Shaping a nanobody against Sll0783

The surface covered by this nanobody lies on Sll0783, a protein from the Terrabacteria group, where helix ends meet loops and neighboring strands. It mixes charged side chains with glycines and a few hydrophobic residues.

Target sequence: MTSAELSDVEKKSLEEIPHPSLPEGSSIYGGTKVFPDLQAEDGETYFTLVHGIAHESSVSFVAVLQATRALRKGFESAMYFYGPGSLNCLATRGFPTTGTSAFPGEHNINDQLKTFIGEGGKVYCCRFGLSLHGAREEDLIEGVIPTHPLDVQDALIYYARKGAIINSTYQL

Starting nanobody: QVQLVESGGALVQPGGSLRLSCAASGFTFPIEVVRWYRQAPGKEREWVAGMNFEVDMTSYEDSVKGRFTISRDDARNTVYLQMNSLKPEDTAVYYCNVRSDRQYWGQGTQVTVSS

Structure prediction before any mutation:
């Protein structure tokens, strides 16, 4: 093929090839919301129960994000980490950060938990889950409340009786 | 009786500074957390900053980090929000929120940043 001529099909294809990157200004936050902006009513509570392991950053990341957004909407918000989820509460982890400036990869879940606590969120972490994974209470992020293995069920009953919105993750 | 009185809102030029105060009285339970929120006309209320006294932590929304500082004067039972390098987008009604036995809200103070 000479440099002078492309077929009509080739010219059209080049003009219409979708760029592999998103268009400028595209964002997962850029579209119109489907649901109205809802705020907590007086005394409403949000309880998040996290089983997901720290290695699946989107599970734990989204859980902390949702619990923090609940605080900002005016809910009382608490998180309870148990089983493999207890590893999310460690002050020192070998997890990579996730996302980028266009997608979350500059976020550290430890920093997100510190933010949640600093905004008045309560964080509980099961001692049994820590022990099963070779971790100790002194390894926890400051402000995390270590709990008795039997507390997870009582916490769930407590928050359910308060009429809390219950958000739960579970991962095998 | 629990009362929260905010003050210090004003009209200021871009690049200026203001210090907001939230004076608390009548609390019988320890204050655990103080938060500042703001609401611009036609927008949802947004969290700005928080101070948790139980764990001695502070936190700031990204757009105000490095410009705003939350502090407390225990002698006066007052919480402050020092706002520096103010921008037009900081224009809002600013609310103090205090958590002790429950959450309490102030009435708000207007901050306007305009030429």
């Amino acid at each position: 093929m000479t440099s002078a001529e492309l077929s009509d099909v080739e010219k059209k294809s080049l003009e219409e090839i979708p760029h592999p990157s998103l268009p400028e200004g595209s964002s997962i936050y850029g579209g119109t919301k489907v649901f109205p902006d809802l705020q907590a009513e007086d005394g409403e509570t949000y309880f998040t129960l996290v089983h997901g392991i720290a290695h699946e950053s989107s599970v734990s990341f989204v859980a902390v994000l949702q619990a923090t957004r609940a605080l900002r909407k005016g809910f009382e918000s608490a998180m309870y980490f148990y089983g493999p989820g207890s590893l999310n509460c460690l002050a020192t982890r070998g997890f990579p950060t996730t996302g980028t400036s266009a997608f979350p990869g500059e976020h550290n879940i430890n920093d997100q938990l510190k933010t949640f606590i600093g905004e008045g969120g309560k964080v509980y972490c099961c001692r049994f889950g820590l022990s099963l994974h070779g971790a100790r209470e002194e390894d926890l992020i400051e402000g995390v409340i270590p709990t008795h293995p039997l507390d997870v069920q009582d916490a769930l009953i407590y928050y359910a009786r308060k009429g809390a919105i219950i958000n739960s993750t579970y991962q095998l | 009786q629990v009362q929260l009185v905010e003050s210090g809102g004003a009209l200021v030029q871009p690049g200026g500074s203001l210090r907001l105060s939230c004076a608390a009285s009548g609390f019988t339970f320890p204050i655990e957390v103080v938060r500042w929120y703001r609401q611009a006309p036609g927008k949802e209320r947004e969290w700005v900053a928080g101070m948790n006294f139980e764990v001695d932590m502070t936190s700031y929304e990204d757009s105000v980090k490095g410009r705003f500082t939350i502090s407390r004067d225990d002698a006066r039972n007052t919480v402050y929000l020092q706002m520096n390098s103010l921008k037009p987008e900081d224009t809002a009604v600013y609310y103090c929120n205090v958590r002790s036995d429950r959450q309490y809200w102030g009435q708000g103070t207007q901050v306007t940043v305009s030429s």

All structures here are computer models, and every outcome is predicted from them rather than measured. Numbering is sequential along each chain, not by an antibody scheme. Each trial changes the template, meaning the best binder so far. The starting design has no reliable placement on the target.

Problem: Does p.Asn52Ile, in the binder's CDR2 loop, help?

Solution: It is predicted to impair binding, and Asn52 stays. Neither version docks convincingly, so contacts cannot explain why the hydrophobic side chain fares worse than the amide.

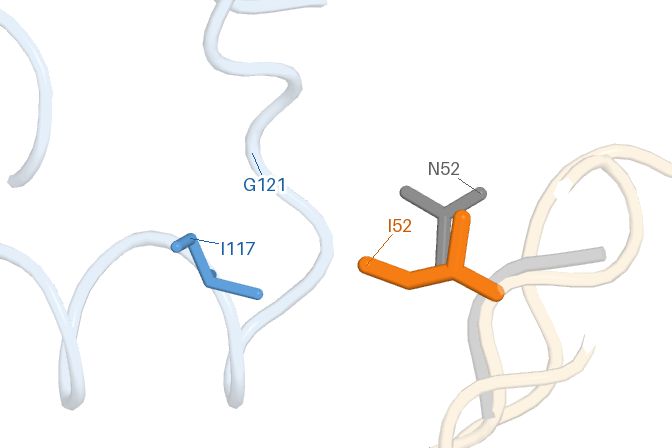
The p.Asn52Ile change near target Ile117 and Gly121, with the old binder overlaid on the new pose, the old side chain gray, the new orange and target residues blue. In every panel, a dashed line is a polar contact in that particular model; the description keeps to bonds found in a majority of the models.

Problem: What does p.Met57Tyr do in CDR2?

Solution: The calculation strongly favors it, and it becomes the template. A defined pose emerges, with Tyr57 resting against target Gly118. Glycine leaves the backbone exposed, plausibly offering a better seat for a flat ring than for flexible methionine.

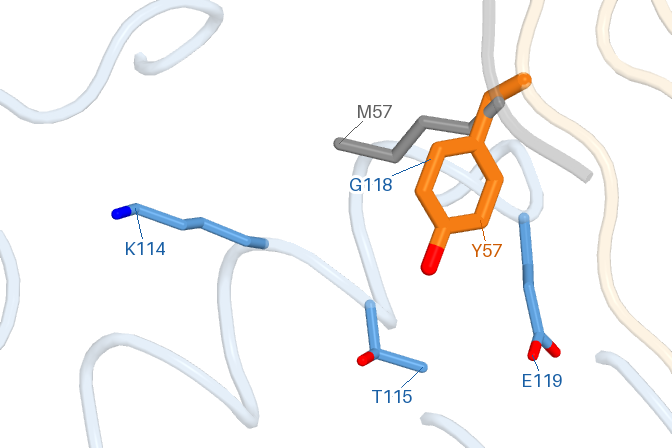
The p.Met57Tyr change near target Lys114, Thr115, Gly118 and Glu119, with the old binder overlaid on the new pose.

Problem: How does p.Arg35Asn in CDR1 fare?

Solution: It is predicted to improve binding and is kept. Both residues hydrogen-bond to the backbone of target Glu119, but the binder shifts. Its Val33 now meets target Gly120, its Asn52 bonds backbone to backbone with target Gly118, and its Tyr37 switches from the backbone of target Arg72 to that of Leu71. The shorter side chain may permit a closer fit, although some framework packing is lost.

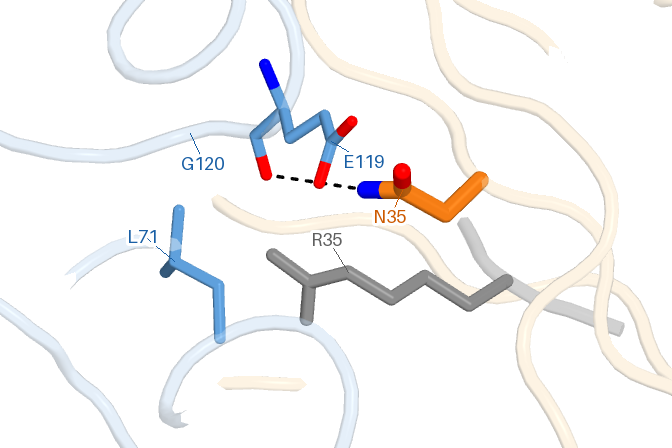
The p.Arg35Asn change beside target Leu71, Glu119 and Gly120.

Problem: What follows from p.Val33Ala in CDR1?

Solution: This variant is predicted to bind far worse and is dropped. Valine sits against target Gly120, whereas alanine only grazes that area. Binder Tyr37 and Ser59 lose hydrogen bonds, and these losses apparently outweigh gains such as a salt bridge from binder Glu32 to target Lys122.

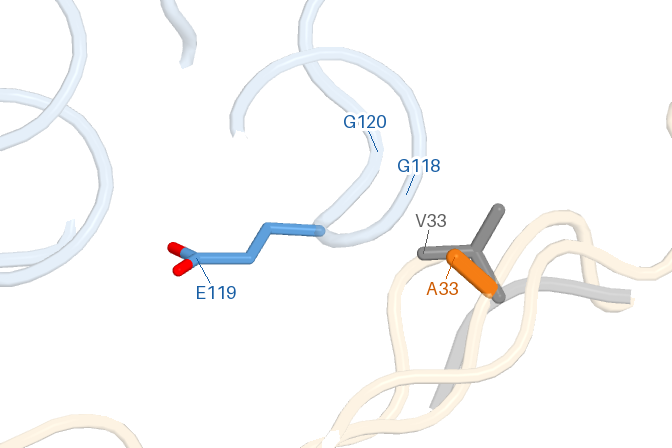
The p.Val33Ala change facing target Gly118, Glu119 and Gly120.

Problem: Does p.Phe29Ser in CDR1 matter?

Solution: It is disfavored by the calculation, so Phe29 remains. Neither residue touches the target consistently, yet binder Asn52, Val55 and Tyr57 all lose contacts. The ring may support the binding loops from within the nanobody.

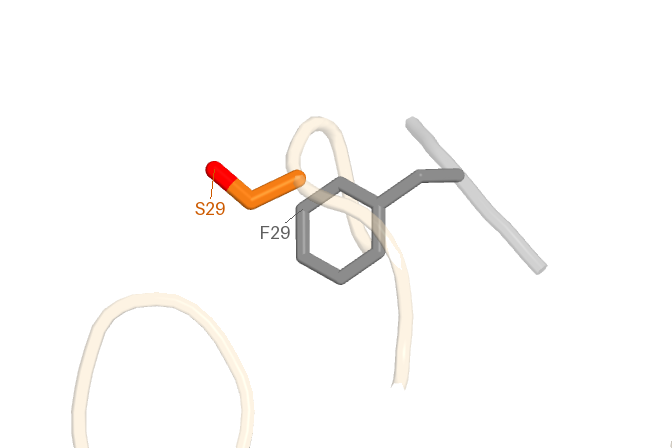
The p.Phe29Ser change, with the old binder overlaid on the new pose and no target residue near enough to draw.

Problem: What happens with p.Tyr57Ile in CDR2?

Solution: It is predicted to impair binding greatly, and tyrosine stays. Tyr57 lies against target Lys114, Ile117 and Glu142 and hydrogen-bonds to the Glu142 backbone. Isoleucine retains only the Glu142 packing, and the binder moves, suggesting that this pose depends on tyrosine's reach.

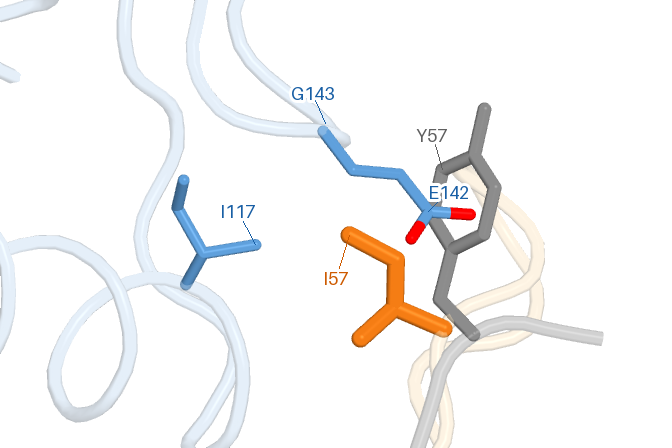
The p.Tyr57Ile change near target Ile117, Glu142 and Gly143, with the old binder overlaid on the new pose.

Problem: How does the CDR1 pair p.Glu32Lys + p.Val33Ala perform?

Solution: The variant is predicted to bind better, and both changes enter the template. Binder position 32 has no lasting target contact before or after, and Ala33 gives up valine's packing on target Gly120. The pose shifts, bringing binder Asn35 and Tyr37 against target Glu119, with Tyr37 hydrogen-bonding there instead of to target Leu71. Since alanine alone fares badly on the same template, lysine appears to make the difference, perhaps through longer-range electrostatics.

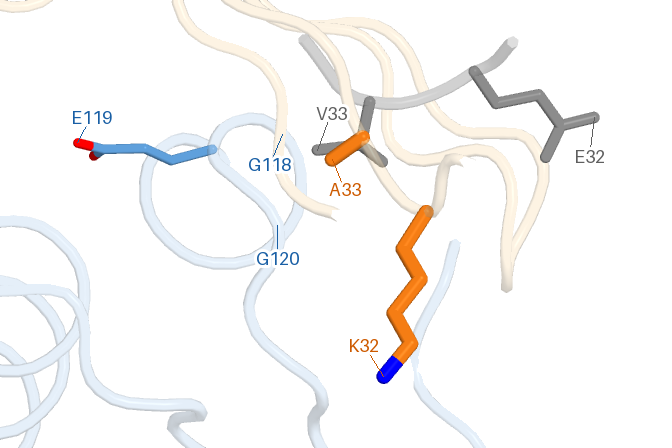
The p.Glu32Lys + p.Val33Ala changes with target Gly118, Glu119 and Gly120.

Problem: What does the CDR1 reversal p.Asn35Arg do now?

Solution: The calculation strongly disfavors it, so Asn35 is retained. Asparagine nestles against target Glu119 and bonds to its backbone, while arginine leaves the binder without a dependable pose. This again suggests limited room for a long, charged side chain.

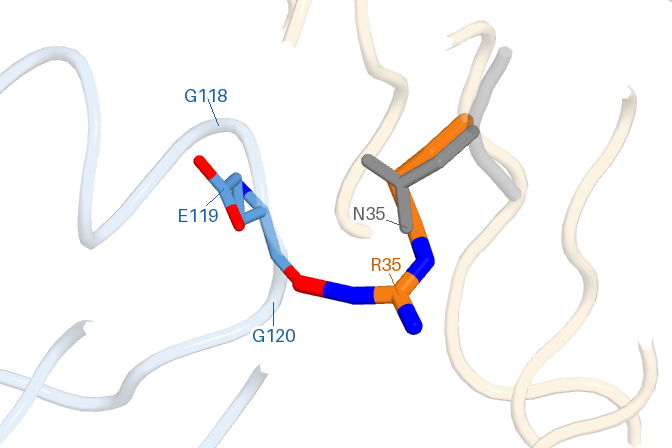
The p.Asn35Arg change beside target Gly118, Glu119 and Gly120.

Problem: Does p.Ser59Gln in CDR2 help?

Solution: It is predicted to improve binding and is carried forward. Serine hydrogen-bonds to the backbone of target Lys114, whereas the longer glutamine leans against that residue. Binder Gln103 also gains a hydrogen bond to the backbone of target Arg72, so the benefit may be partly indirect.

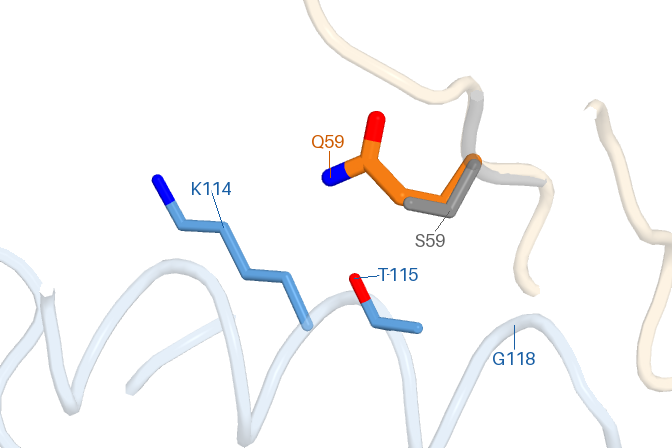
The p.Ser59Gln change near target Lys114, Thr115 and Gly118.

Problem: How does p.Tyr57Ile behave on this template?

Solution: Predicted binding is about the same, and the template keeps tyrosine. Isoleucine loses touch with target Lys114 and Gly118, but holds Ile117 and Glu142 and adds Gly143. Binder Arg102 also gains packing against target Asp42. The cost of removing the ring seems to depend on the surrounding interface.

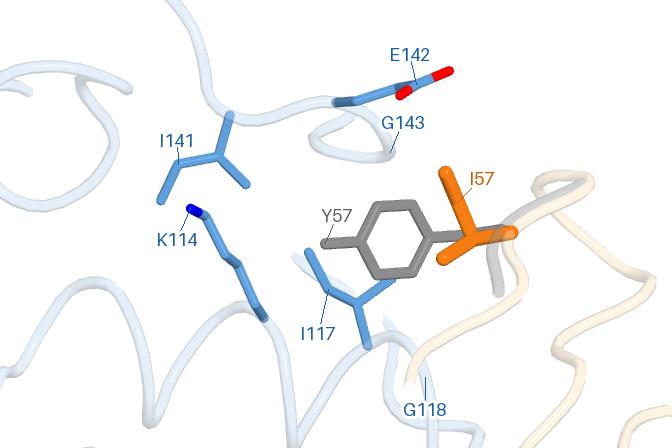
The p.Tyr57Ile change among target Lys114, Ile117, Gly118, Glu142 and Gly143.

Problem: What comes of p.Val55Ile + p.Arg99Glu, in CDR2 and CDR3?

Solution: The variant is predicted to bind far worse and is discarded. In the template, Val55 touches target Gly143 and Ile145, while Arg99 forms a salt bridge with target Glu119 and bonds to the backbones of target Leu71 and Glu119. No reliable pose survives. Repulsion between glutamates is a likely cause, but the added bulk at 55 cannot be excluded.

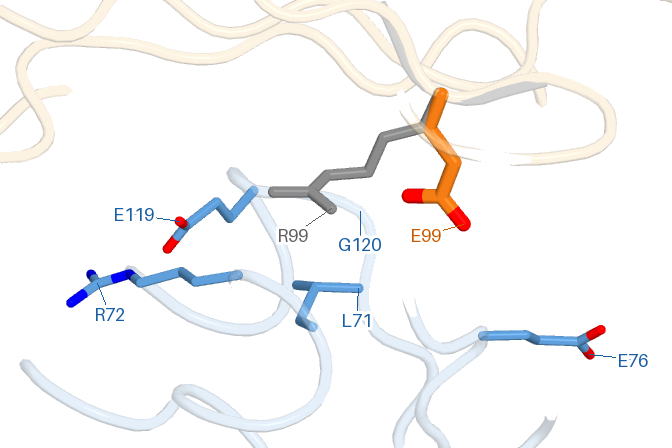
The p.Arg99Glu change near target Leu71, Arg72, Glu76 and Glu119, with the variant overlaid on the earlier pose.

Problem: What about p.Asn52Thr + p.Val55Gln, both in CDR2?

Solution: The pair is heavily disfavored by the calculation, and the template stands. Binder Asn52 hydrogen-bonds to the backbones of target Ile117 and Gly121 and rests on Gly120, but the variant finds no clear placement. Threonine may fall short of those bonds, or polar glutamine may suit valine's contact poorly. The trial cannot separate these effects.

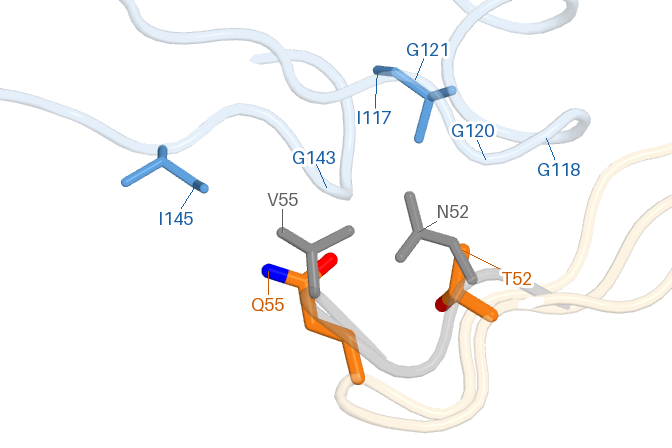
The p.Asn52Thr + p.Val55Gln changes near target Ile117, Gly120, Gly121, Gly143 and Ile145.

Problem: Does p.Arg102Ser in CDR3 matter?

Solution: Predicted binding hardly moves, and Arg102 stays. Its salt bridge with target Asp42 gives way to a glancing touch from serine. The bridge probably contributes little, as is common for charge pairs exposed to water.

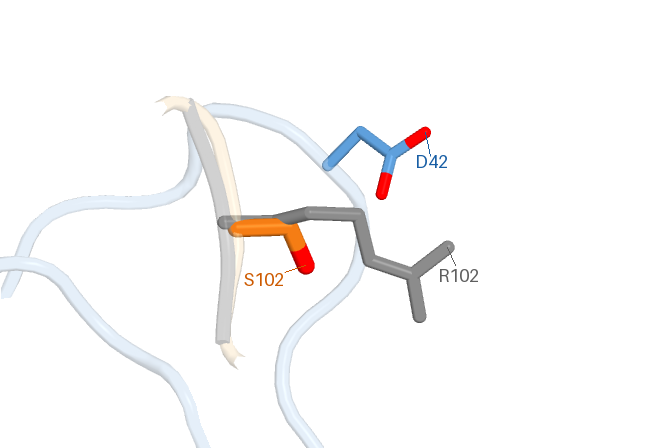
The p.Arg102Ser change opposite target Asp42.

Problem: How does p.Tyr57Arg in CDR2 compare?

Solution: It is predicted to bind worse and is not adopted. Arginine gains a salt bridge with target Glu142 and touches Ile117 and Gly143, but leaves Lys114 and Gly118. Isoleucine has the same packing partners without penalty on this template, so the cost may lie in arginine's flexibility or in partly burying its charge.

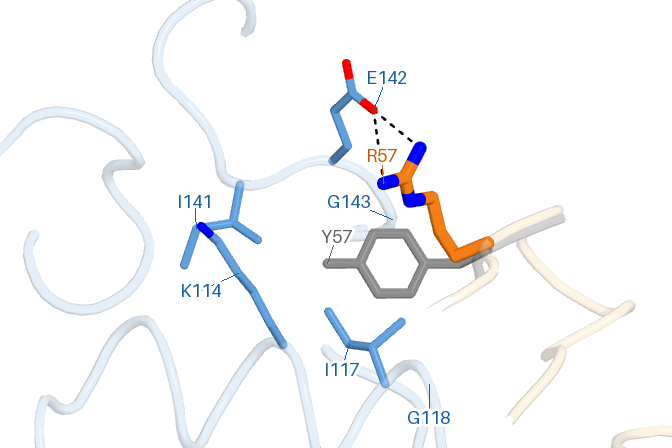
The p.Tyr57Arg change among target Lys114, Ile117, Gly118, Glu142 and Gly143.

Problem: What results from p.Val55His + p.Tyr57Gln in CDR2?

Solution: The pair is predicted to impair binding severely and is set aside. In the template, these residues cover a patch that includes target Ile117, Gly143 and Ile145. The variant has no trustworthy pose. More polar side chains may suit that patch poorly, though neither change is tested alone.

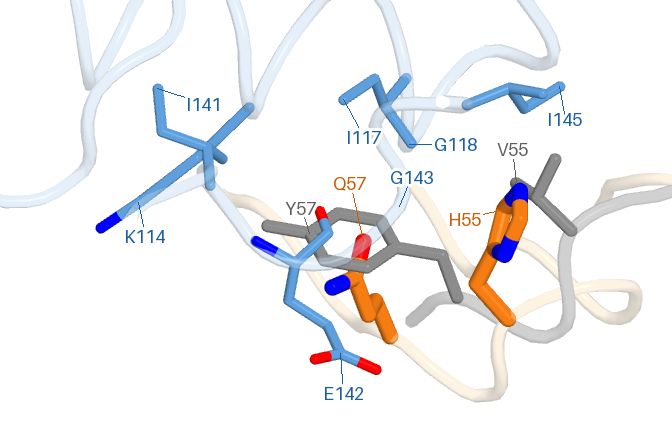
The p.Val55His + p.Tyr57Gln changes near target Lys114, Ile117, Glu142, Gly143 and Ile145.

The best design overall carries p.Glu32Lys + p.Val33Ala + p.Arg35Asn + p.Met57Tyr + p.Ser59Gln. It has a confidently modeled interface and is predicted to bind far better than the start.

Final nanobody: QVQLVESGGALVQPGGSLRLSCAASGFTFPIKAVNWYRQAPGKEREWVAGMNFEVDYTQYEDSVKGRFTISRDDARNTVYLQMNSLKPEDTAVYYCNVRSDRQYWGQGTQVTVSS

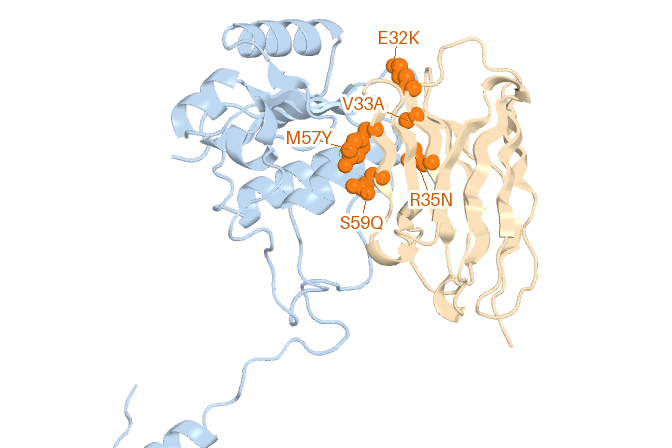
The whole final complex, with the target pale blue, the binder pale orange and side chains that differ from the start as orange spheres.

The predictions favor a binder that surrounds target Glu119 and hydrogen-bonds to the nearby backbone. On the binder, that means a compact amide at 35, framework aromatics Tyr37 and Trp47, and positive Arg99. In CDR2, they favor Asn52 for backbone bonds, tyrosine at 57 for broad packing, and glutamine at 59 against target Lys114. Small, hydrophobic Val55 and acidic Glu54, which pairs with target Lys122, extend the modeled interface, though neither is tested alone.

The calculations argue against arginine at binder positions 35 or 57, serine in place of Phe29, and the paired changes that disturb Val55 along with Asn52, Tyr57 or Arg99. They are largely indifferent to the Arg102 salt bridge. Other preferences depend on context: Ala33 is favored only alongside Lys32, and Ile57 is tolerated only on the later template.